Side-chain replacements in a nanobody modelled against FlgN

The surface covered by the nanobody was a helical stretch of the flagellar protein FlgN from Phycisphaerales, where acidic and basic side chains surrounded a small nonpolar patch. All structures and changes in binding described here were computed, and none was measured.

Target sequence: MSAVTQQHTQRLEDILRGLMAEHETLIELTSKHREALRASDATEMSRIAARRSAVNARIVELDRQRAELVSELAQALDMQGAGMTVRALIAAIGGQPAKQLSSLAEKLRQLIEKARIEQAALRDATAAVAGHLGGVLTQVVRTCSVGQTYNARGKMAPGTAMPAAMDLRH

Starting nanobody: QVQLAESGGGLVQPGGSLRLSCSASGGTYGIDTMGWYRQAPGKQRELVASIATYDSSYTNYADSVKGRFTISRDNVEKRVYLEMNNLKPEDTAVYYCNAKSRSSSYWGQGTQVTVSS

Predicted starting complex, target first:
């Protein structure tokens, strides 16, 4: 494996591990948000929402770096063009590095799906609280959920935007 | 720069329990492993336990502590814990928190654990 390809491979592993760590943090924060909601702890909900926003910003930046690195690697391997995917790049790398990257990518995919599921559960819990309190407090409860990262369709939602982590087309 | 601060050390009787805590601050980007090392007087520093920041199932323990010590982490608070049970006099040492990236290793100042009758 060339020195250039080895550098790109190591950088990609580091980015994938970073994305995995941030998604684990996001899942933990989303669970804590649901707990604060059940306890009607507005101060804690606000604190958690700010932390979720910071995690989302780091995910966006890591995703930008991943997309840039994937483009650089595709150019280094002469694999530019329509239909190029991260899976195709990993396959072209081959060997143990490809096995490691595939393992990290699959674990990251699972974490993104879990984060999506956990955020959907938070949205449902928020709606249930709004229904219980009636219409008078609906606006207040909805603002507590403004930090949603993934929508129910698995795509980035407007507002406090989720980074493009679910968009692996790069 | 990552800064590490340990707490929870102290004097405990044999068979007792103690929980160490380490908080990380500063730029923790790129840290993929955190853990605990210990150094007894006149001995080399040795790994006690480590855990991956990206996958909590990736843990490693020294043989001498397996089944007695448990490492865990809290990514939200950027902390790592060492739950120490059934402590023995041989566990007496300064315990150091450690954080590693591909290129760098960071250490806390250490916390004394003493297991004595």
């Amino acid at each position: 494996m060339s020195a250039v390809t080895q550098q790109h491979t190591q950088r990609l592993e580091d980015i994938l591990r970073g994305l995995m760590a941030e998604h684990e943090t996001l899942i933990e924060l989303t669970s804590k948000h649901r707990e604060a909601l059940r306890a009607s702890d507005a101060t804690e909900m606000s604190r958690i929402a700010a932390r979720r926003s910071a995690v989302n910003a780091r995910i966006v930046e890591l995703d930008r770096q991943r997309a840039e690195l994937v483009s650089e690697l595709a150019q280094a391997l002469d694999m530019q063009g329509a239909g190029m995917t991260v899976r195709a790049l990993i396959a072209a790398i081959g060997g143990q590095p490809a096995k490691q990257l595939s393992s990290l990518a699959e674990k990251l995919r699972q974490l993104i799906e879990k984060a999506r599921i956990e955020q959907a559960a938070l949205r449902d819990a928020t709606a249930a609280v709004a229904g219980h309190l009636g219409g008078v407090l609906t606006q207040v409860v909805r603002t507590c959920s403004v930090g949603q990262t993934y929508n129910a369709r698995g795509k980035m939602a407007p507002g406090t935007a989720m980074p493009a982590a679910m968009d692996l087309r790069h | 720069q990552v800064q590490l601060a340990e707490s929870g050390g102290g004097l405990v009787q044999p068979g007792g329990s103690l929980r160490l805590s380490c908080s990380a601050s500063g730029g923790t980007y790129g840290i993929d492993t955190m853990g605990w090392y210990r150094q007894a007087p006149g001995k080399q520093r040795e790994l006690v336990a480590s855990i991956a920041t990206y996958d909590s199932s990736y843990t490693n323990y020294a043989d001498s502590v397996k089944g007695r010590f448990t490492i865990s982490r809290d990514n939200v608070e950027k902390r790592v814990y060492l739950e120490m049970n059934n402590l023995k006099p041989e566990d007496t040492a300064v315990y150091y928190c450690n954080a590693k990236s591909r290129s760098s290793s960071y250490w806390g100042q250490g916390t004394q654990v003493t297991v004595s009758s």

Residues are numbered sequentially along each chain, without an antibody numbering scheme. The nanobody's three binding loops, CDR1 to CDR3, met the target between Gln10 and Glu24 and at Leu62 and Lys107. Framework residues 73 to 77 extended the interface over the target's Glu24, Thr25, Glu28, Leu29, Lys32 and Arg51. Each design carried one replacement in the nanobody and was compared with the reference, meaning the best design up to that point, initially the starting sequence.

The first design, Y54A, replaced a CDR2 tyrosine that lay against the target's Arg17, Met20 and Ala21. It was predicted to diminish binding greatly. No reliable pose emerged, so new contacts could not be assigned. A methyl group probably covered too little of the nonpolar surface formed by the methionine, the alanine and the arginine's hydrocarbon stem.

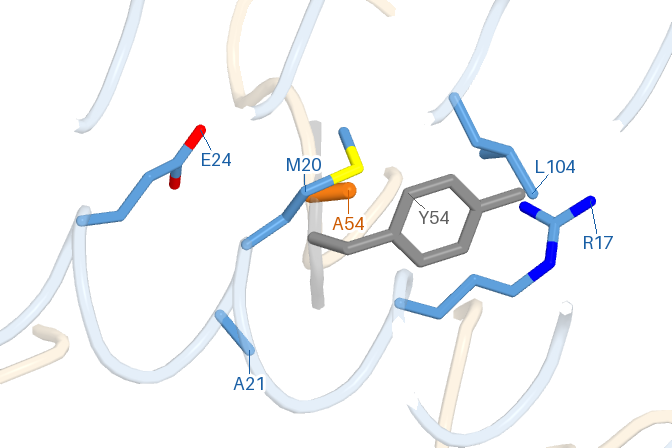
Y54A is shown beside target Arg17, Met20 and Ala21, with the old side chain gray, the new one orange and target residues blue. Only one of the repeated predictions is pictured each time, with dashes for its possible hydrogen bonds; the discussion ignores those that don't recur across predictions.

Y54Q put glutamine in place of the same ring over Arg17, Met20 and Ala21. Predicted binding again fell steeply, and the nanobody could not be placed with confidence. Glutamine has more reach than alanine, but its flexible, polar side chain presumably made a poor substitute for a broad aromatic face.

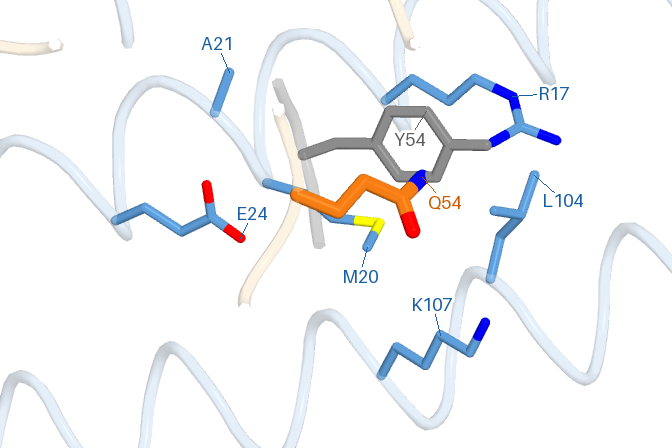
Y54Q is shown with target Arg17, Met20, Ala21 and Glu24.

In CDR3, R102Y replaced an arginine that formed salt bridges with the target's Glu13 and Asp14. That arginine also rested against Gln10 and hydrogen-bonded to its backbone, while lying near the like charge of Arg17. The replacement was predicted to diminish binding sharply. The model gave no dependable arrangement, plausibly because a neutral ring could not pair with the neighboring carboxylates.

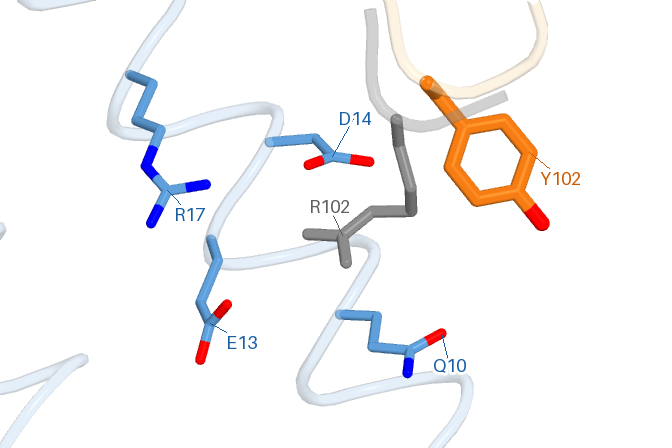
R102Y is overlaid on the reference pose near target Gln10, Glu13, Asp14 and Arg17.

Y29R changed a CDR1 tyrosine that leaned on the target's Leu62. A large loss of binding was predicted. With the pose uncertain, the contacts offered no explanation, although a long, positively charged side chain may have been awkward beside the leucine or within the loop itself.

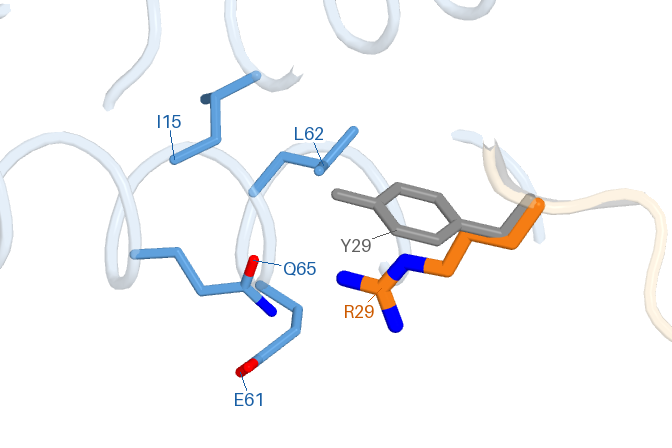
Y29R is overlaid on the reference pose near target Ile15, Glu61, Leu62 and Gln65.

Y54G removed the side chain that covered the target's Arg17, Met20 and Ala21. This design was predicted to bind far more weakly than the reference, and it lacked a credible pose. Glycine left nothing to cover the patch and may also have loosened CDR2.

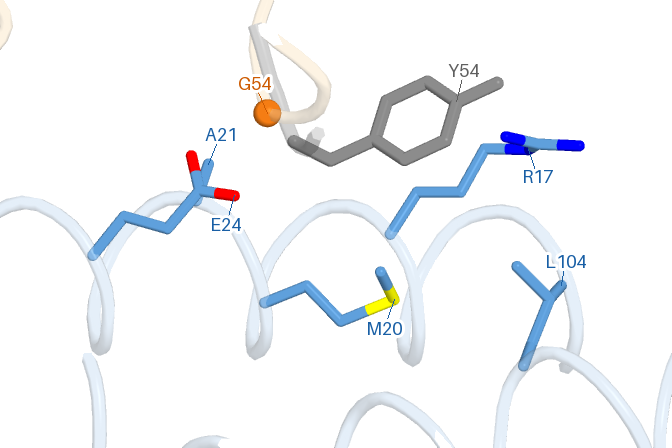
Y54G is shown with target Arg17, Met20 and Ala21.

Y29T exchanged the CDR1 ring next to the target's Leu62 for a short, branched side chain. It was predicted to boost binding, and the design became the reference. Thr29 made no persistent contact with the target, so the interaction with Leu62 was evidently dispensable. The contacts did not explain the gain. Perhaps a compact, neutral residue let the loop settle more easily than tyrosine or arginine did.

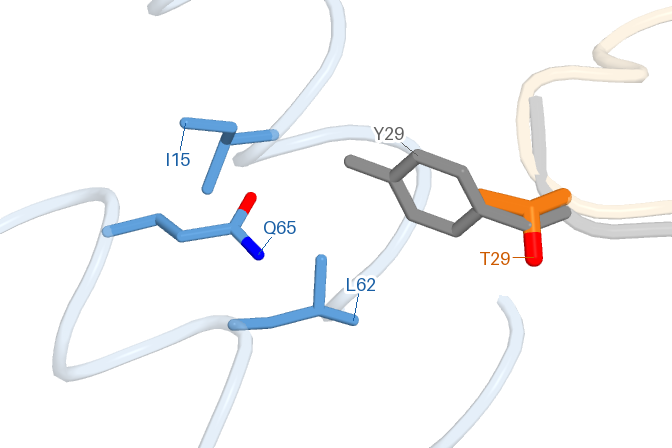
Y29T is shown near target Ile15, Leu62 and Gln65.

With Thr29 carried forward, R102L replaced the arginine that engaged the target's Gln10, Glu13 and Asp14. The calculation indicated much weaker binding and yielded no trustworthy pose. Leucine offers hydrocarbon surface but neither charge nor side-chain hydrogen bonds, a likely mismatch for this acidic spot.

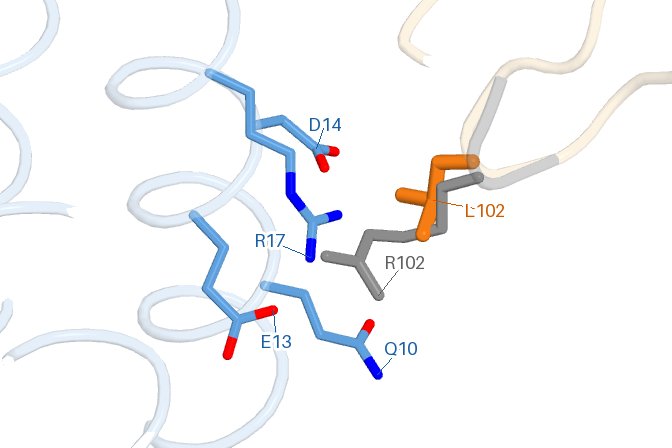
R102L is overlaid on the reference pose beside target Gln10, Glu13 and Asp14.

R102K substituted lysine for the arginine paired with the target's Glu13 and Asp14. Binding was predicted to diminish greatly, with the complex left poorly defined. Positive charge alone thus appeared insufficient. Arginine's flat guanidinium group can donate hydrogen bonds across a wider span than lysine's amine, which may have let it hold both acids and the Gln10 backbone together.

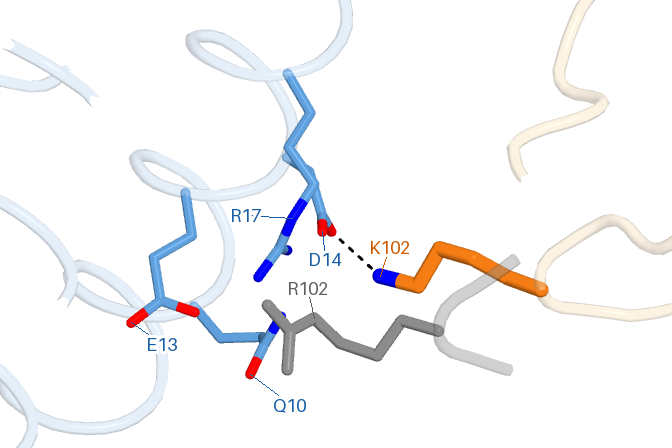
R102K is shown with target Gln10, Glu13, Asp14 and Arg17.

D32Y replaced a CDR1 aspartate that made a salt bridge with the target's Arg17. The predicted result was a severe drop in binding. Tyr32 lay against Arg17, and the nanobody's Tyr54 gained a hydrogen bond to that arginine, but these contacts did not account for the decline. Possibly the bulky, rigid ring fitted poorly in this polar part of the interface.

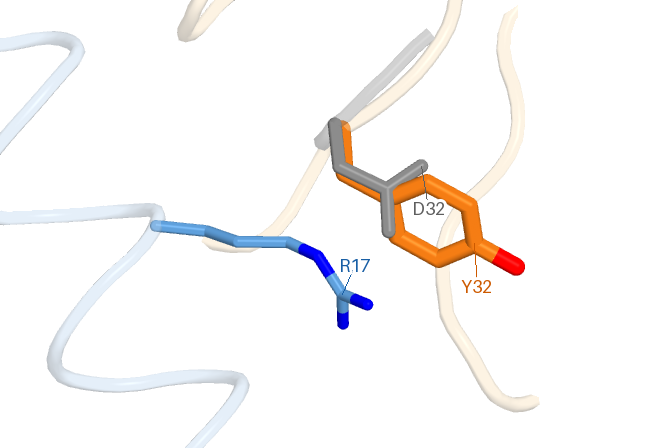
D32Y is shown beside target Arg17.

R102Y was then tested in the Thr29 background, again replacing the arginine that contacted the target's Gln10, Glu13 and Asp14. As before, it was predicted to diminish binding heavily and gave no reliable pose. The change in CDR1 had apparently done nothing to relieve the need for arginine in CDR3.

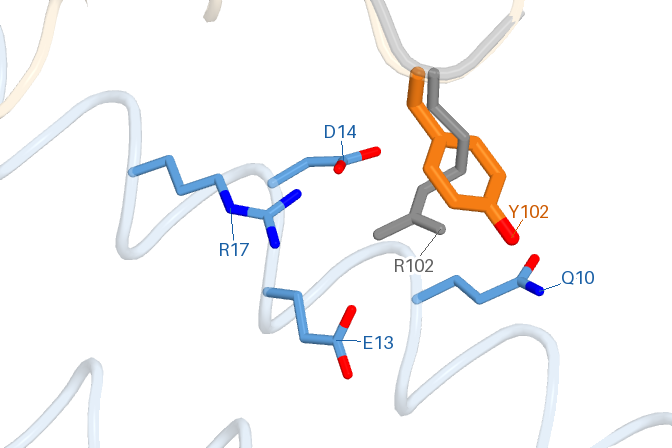
R102Y in the Thr29 background is overlaid on the reference pose near target Gln10, Glu13 and Asp14.

T53Q lengthened a CDR2 residue that only grazed the target's Ala21. Computed binding deteriorated markedly, and the position of the nanobody became uncertain. So slight a contact could hardly explain the loss. The longer side chain may have crowded the interface, or threonine may have helped shape the loop that presented Tyr54.

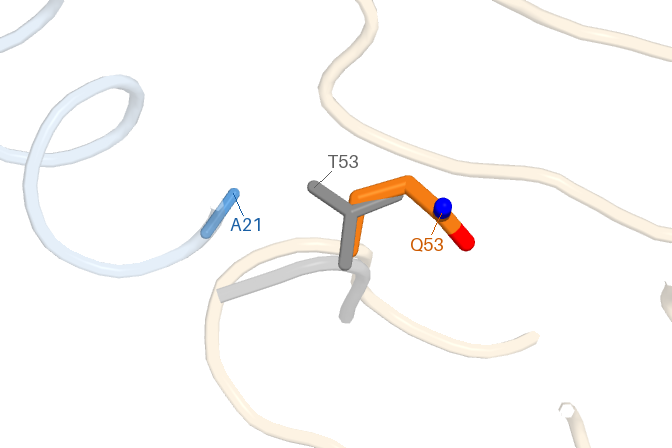
T53Q is shown beside target Ala21.

R102S placed a small hydroxyl-bearing residue where arginine had bridged the target's Glu13 and Asp14. This replacement was predicted to diminish binding substantially. Ser102 kept only a hydrogen bond to Asp14, and contacts shifted elsewhere. The nanobody's Glu77 gained a salt bridge with target Arg47, and its Asp55 no longer lay close to Glu24. However, its Asp32 approached target Asp14 and its Lys78 approached target Arg58, both pairings of like charges. Serine probably could not hold the acidic site as arginine had.

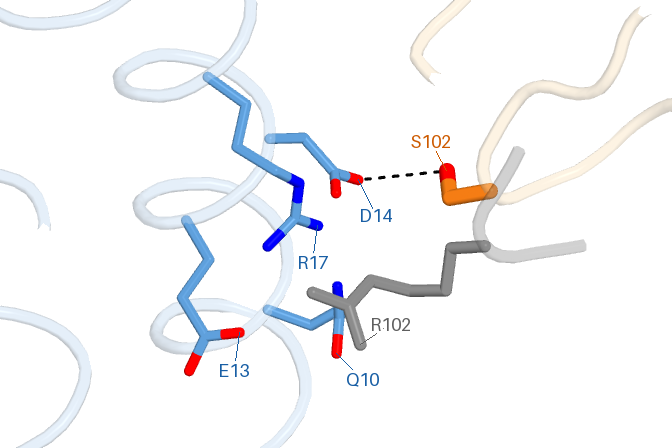
R102S is shown with target Gln10, Glu13, Asp14 and Arg17.

D55N converted a CDR2 carboxylate to an amide. The aspartate had formed a salt bridge with the target's Lys107 while sitting near the similarly charged Glu24. Much poorer binding was predicted, and no convincing pose was found. Since the two side chains are nearly the same size, the result suggested that attraction to Lys107 outweighed any repulsion from Glu24.

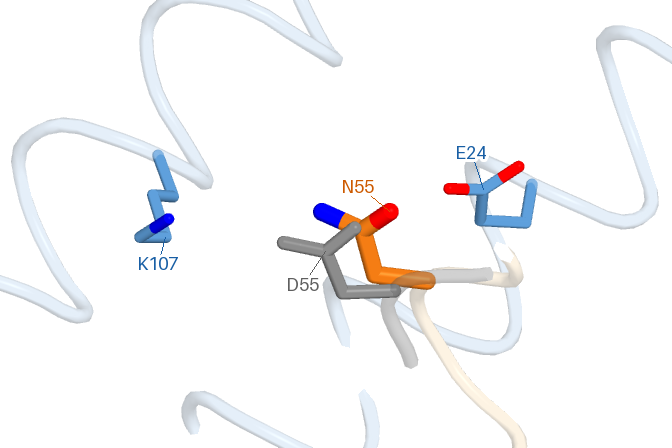
D55N is overlaid on the reference pose near target Glu24 and Lys107.

D32Q put glutamine in place of the CDR1 aspartate paired with the target's Arg17. The model predicted a boost in binding, and this design became the reference, carrying Y29T + D32Q. Gln32 rested against Arg17 and hydrogen-bonded to target Asp14, while the nanobody's Tyr54 gained a hydrogen bond to Arg17. That Tyr54 bond had also appeared with D32Y, so it was unlikely to explain the gain by itself. More probably, a flexible, neutral amide suited a position between opposite charges, bonding to Asp14 where aspartate would be repelled and tyrosine had made no such bond.

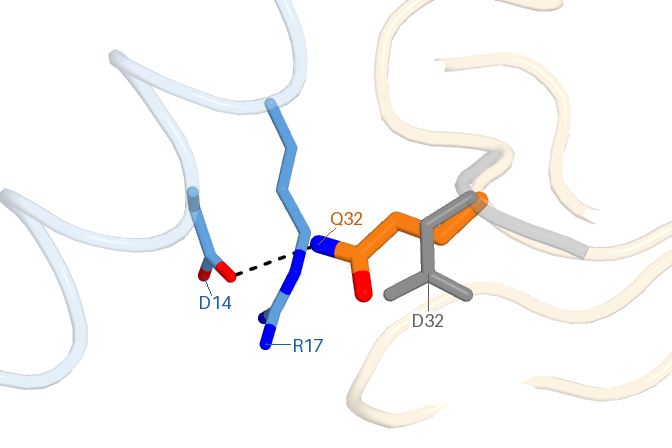
D32Q is shown with target Asp14 and Arg17.

Y58D replaced a CDR2 tyrosine that, in the current reference, hydrogen-bonded to the target's Lys107. It was predicted to boost binding and was retained in a new reference. Asp58 had no lasting contact with the target, although in the framework Asp74 gained a salt bridge with target Lys32. A small adjustment of the pose or a longer-range attraction to Lys107 may have helped, but the contacts did not establish a cause.

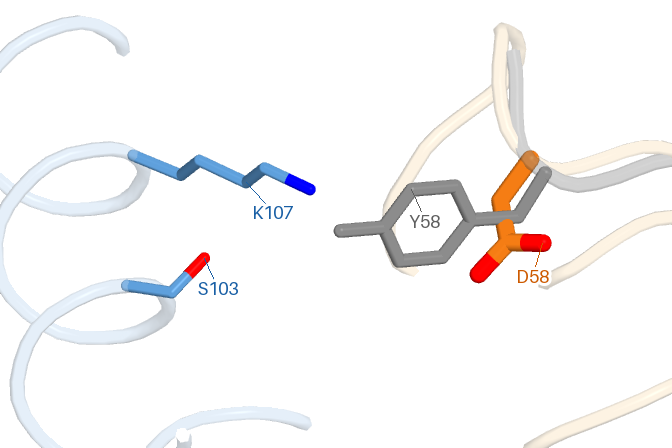
Y58D is shown near target Ser103 and Lys107.

Y54D introduced aspartate in place of the tyrosine that covered the target's Arg17, Met20 and Ala21 and now also hydrogen-bonded to Arg17. It was predicted to diminish binding drastically, leaving no well-defined pose. Although a carboxylate could in principle pair with the arginine, it would probably cover the nonpolar patch poorly and be costly to bury there.

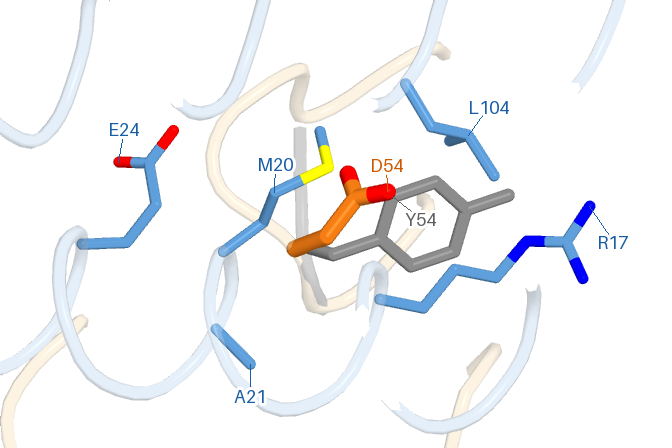
Y54D is overlaid on the reference pose beside target Arg17, Met20 and Ala21.

The best design overall was Y29T + D32Q + Y58D. It was predicted to bind far better than the starting nanobody, and its interface was modelled with confidence.

Final nanobody: QVQLAESGGGLVQPGGSLRLSCSASGGTTGIQTMGWYRQAPGKQRELVASIATYDSSDTNYADSVKGRFTISRDNVEKRVYLEMNNLKPEDTAVYYCNAKSRSSSYWGQGTQVTVSS

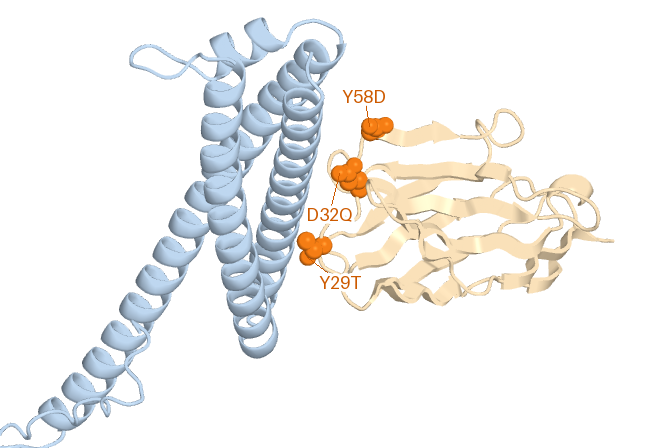
The final complex is shown with the target pale blue, the nanobody pale orange and the side chains changed by Y29T + D32Q + Y58D as orange spheres.

The predictions favored a binder with tyrosine at position 54 to cover the target's Arg17, Met20 and Ala21, arginine at 102 to pair with Glu13 and Asp14, and aspartate at 55 to meet Lys107. At position 32 they preferred glutamine, whose neutral amide reached the target's Asp14 while its side chain lay along Arg17. Threonine at 29 and aspartate at 58 were favored over tyrosine, although neither made steady contact with the target.

The framework supplied the rest of the modelled interface. The nanobody's Arg73 paired with target Glu24 and Glu28, its Asp74 with Lys32 and its Glu77 with Arg51. Its Asn75 and Val76 made backbone hydrogen bonds with Glu28 and together covered Thr25, Leu29 and Lys32. These positions were never varied, so their preferences remained untested.

The predictions argued against small or nonaromatic polar residues at nanobody position 54, against every alternative tried at 102 including lysine, and against neutralizing Asp55. They also disfavored arginine at 29, tyrosine at 32 and glutamine at 53. Overall, they favored aromatic cover for the target's nonpolar patch, with charged and hydrogen-bonding groups of suitable shape around it.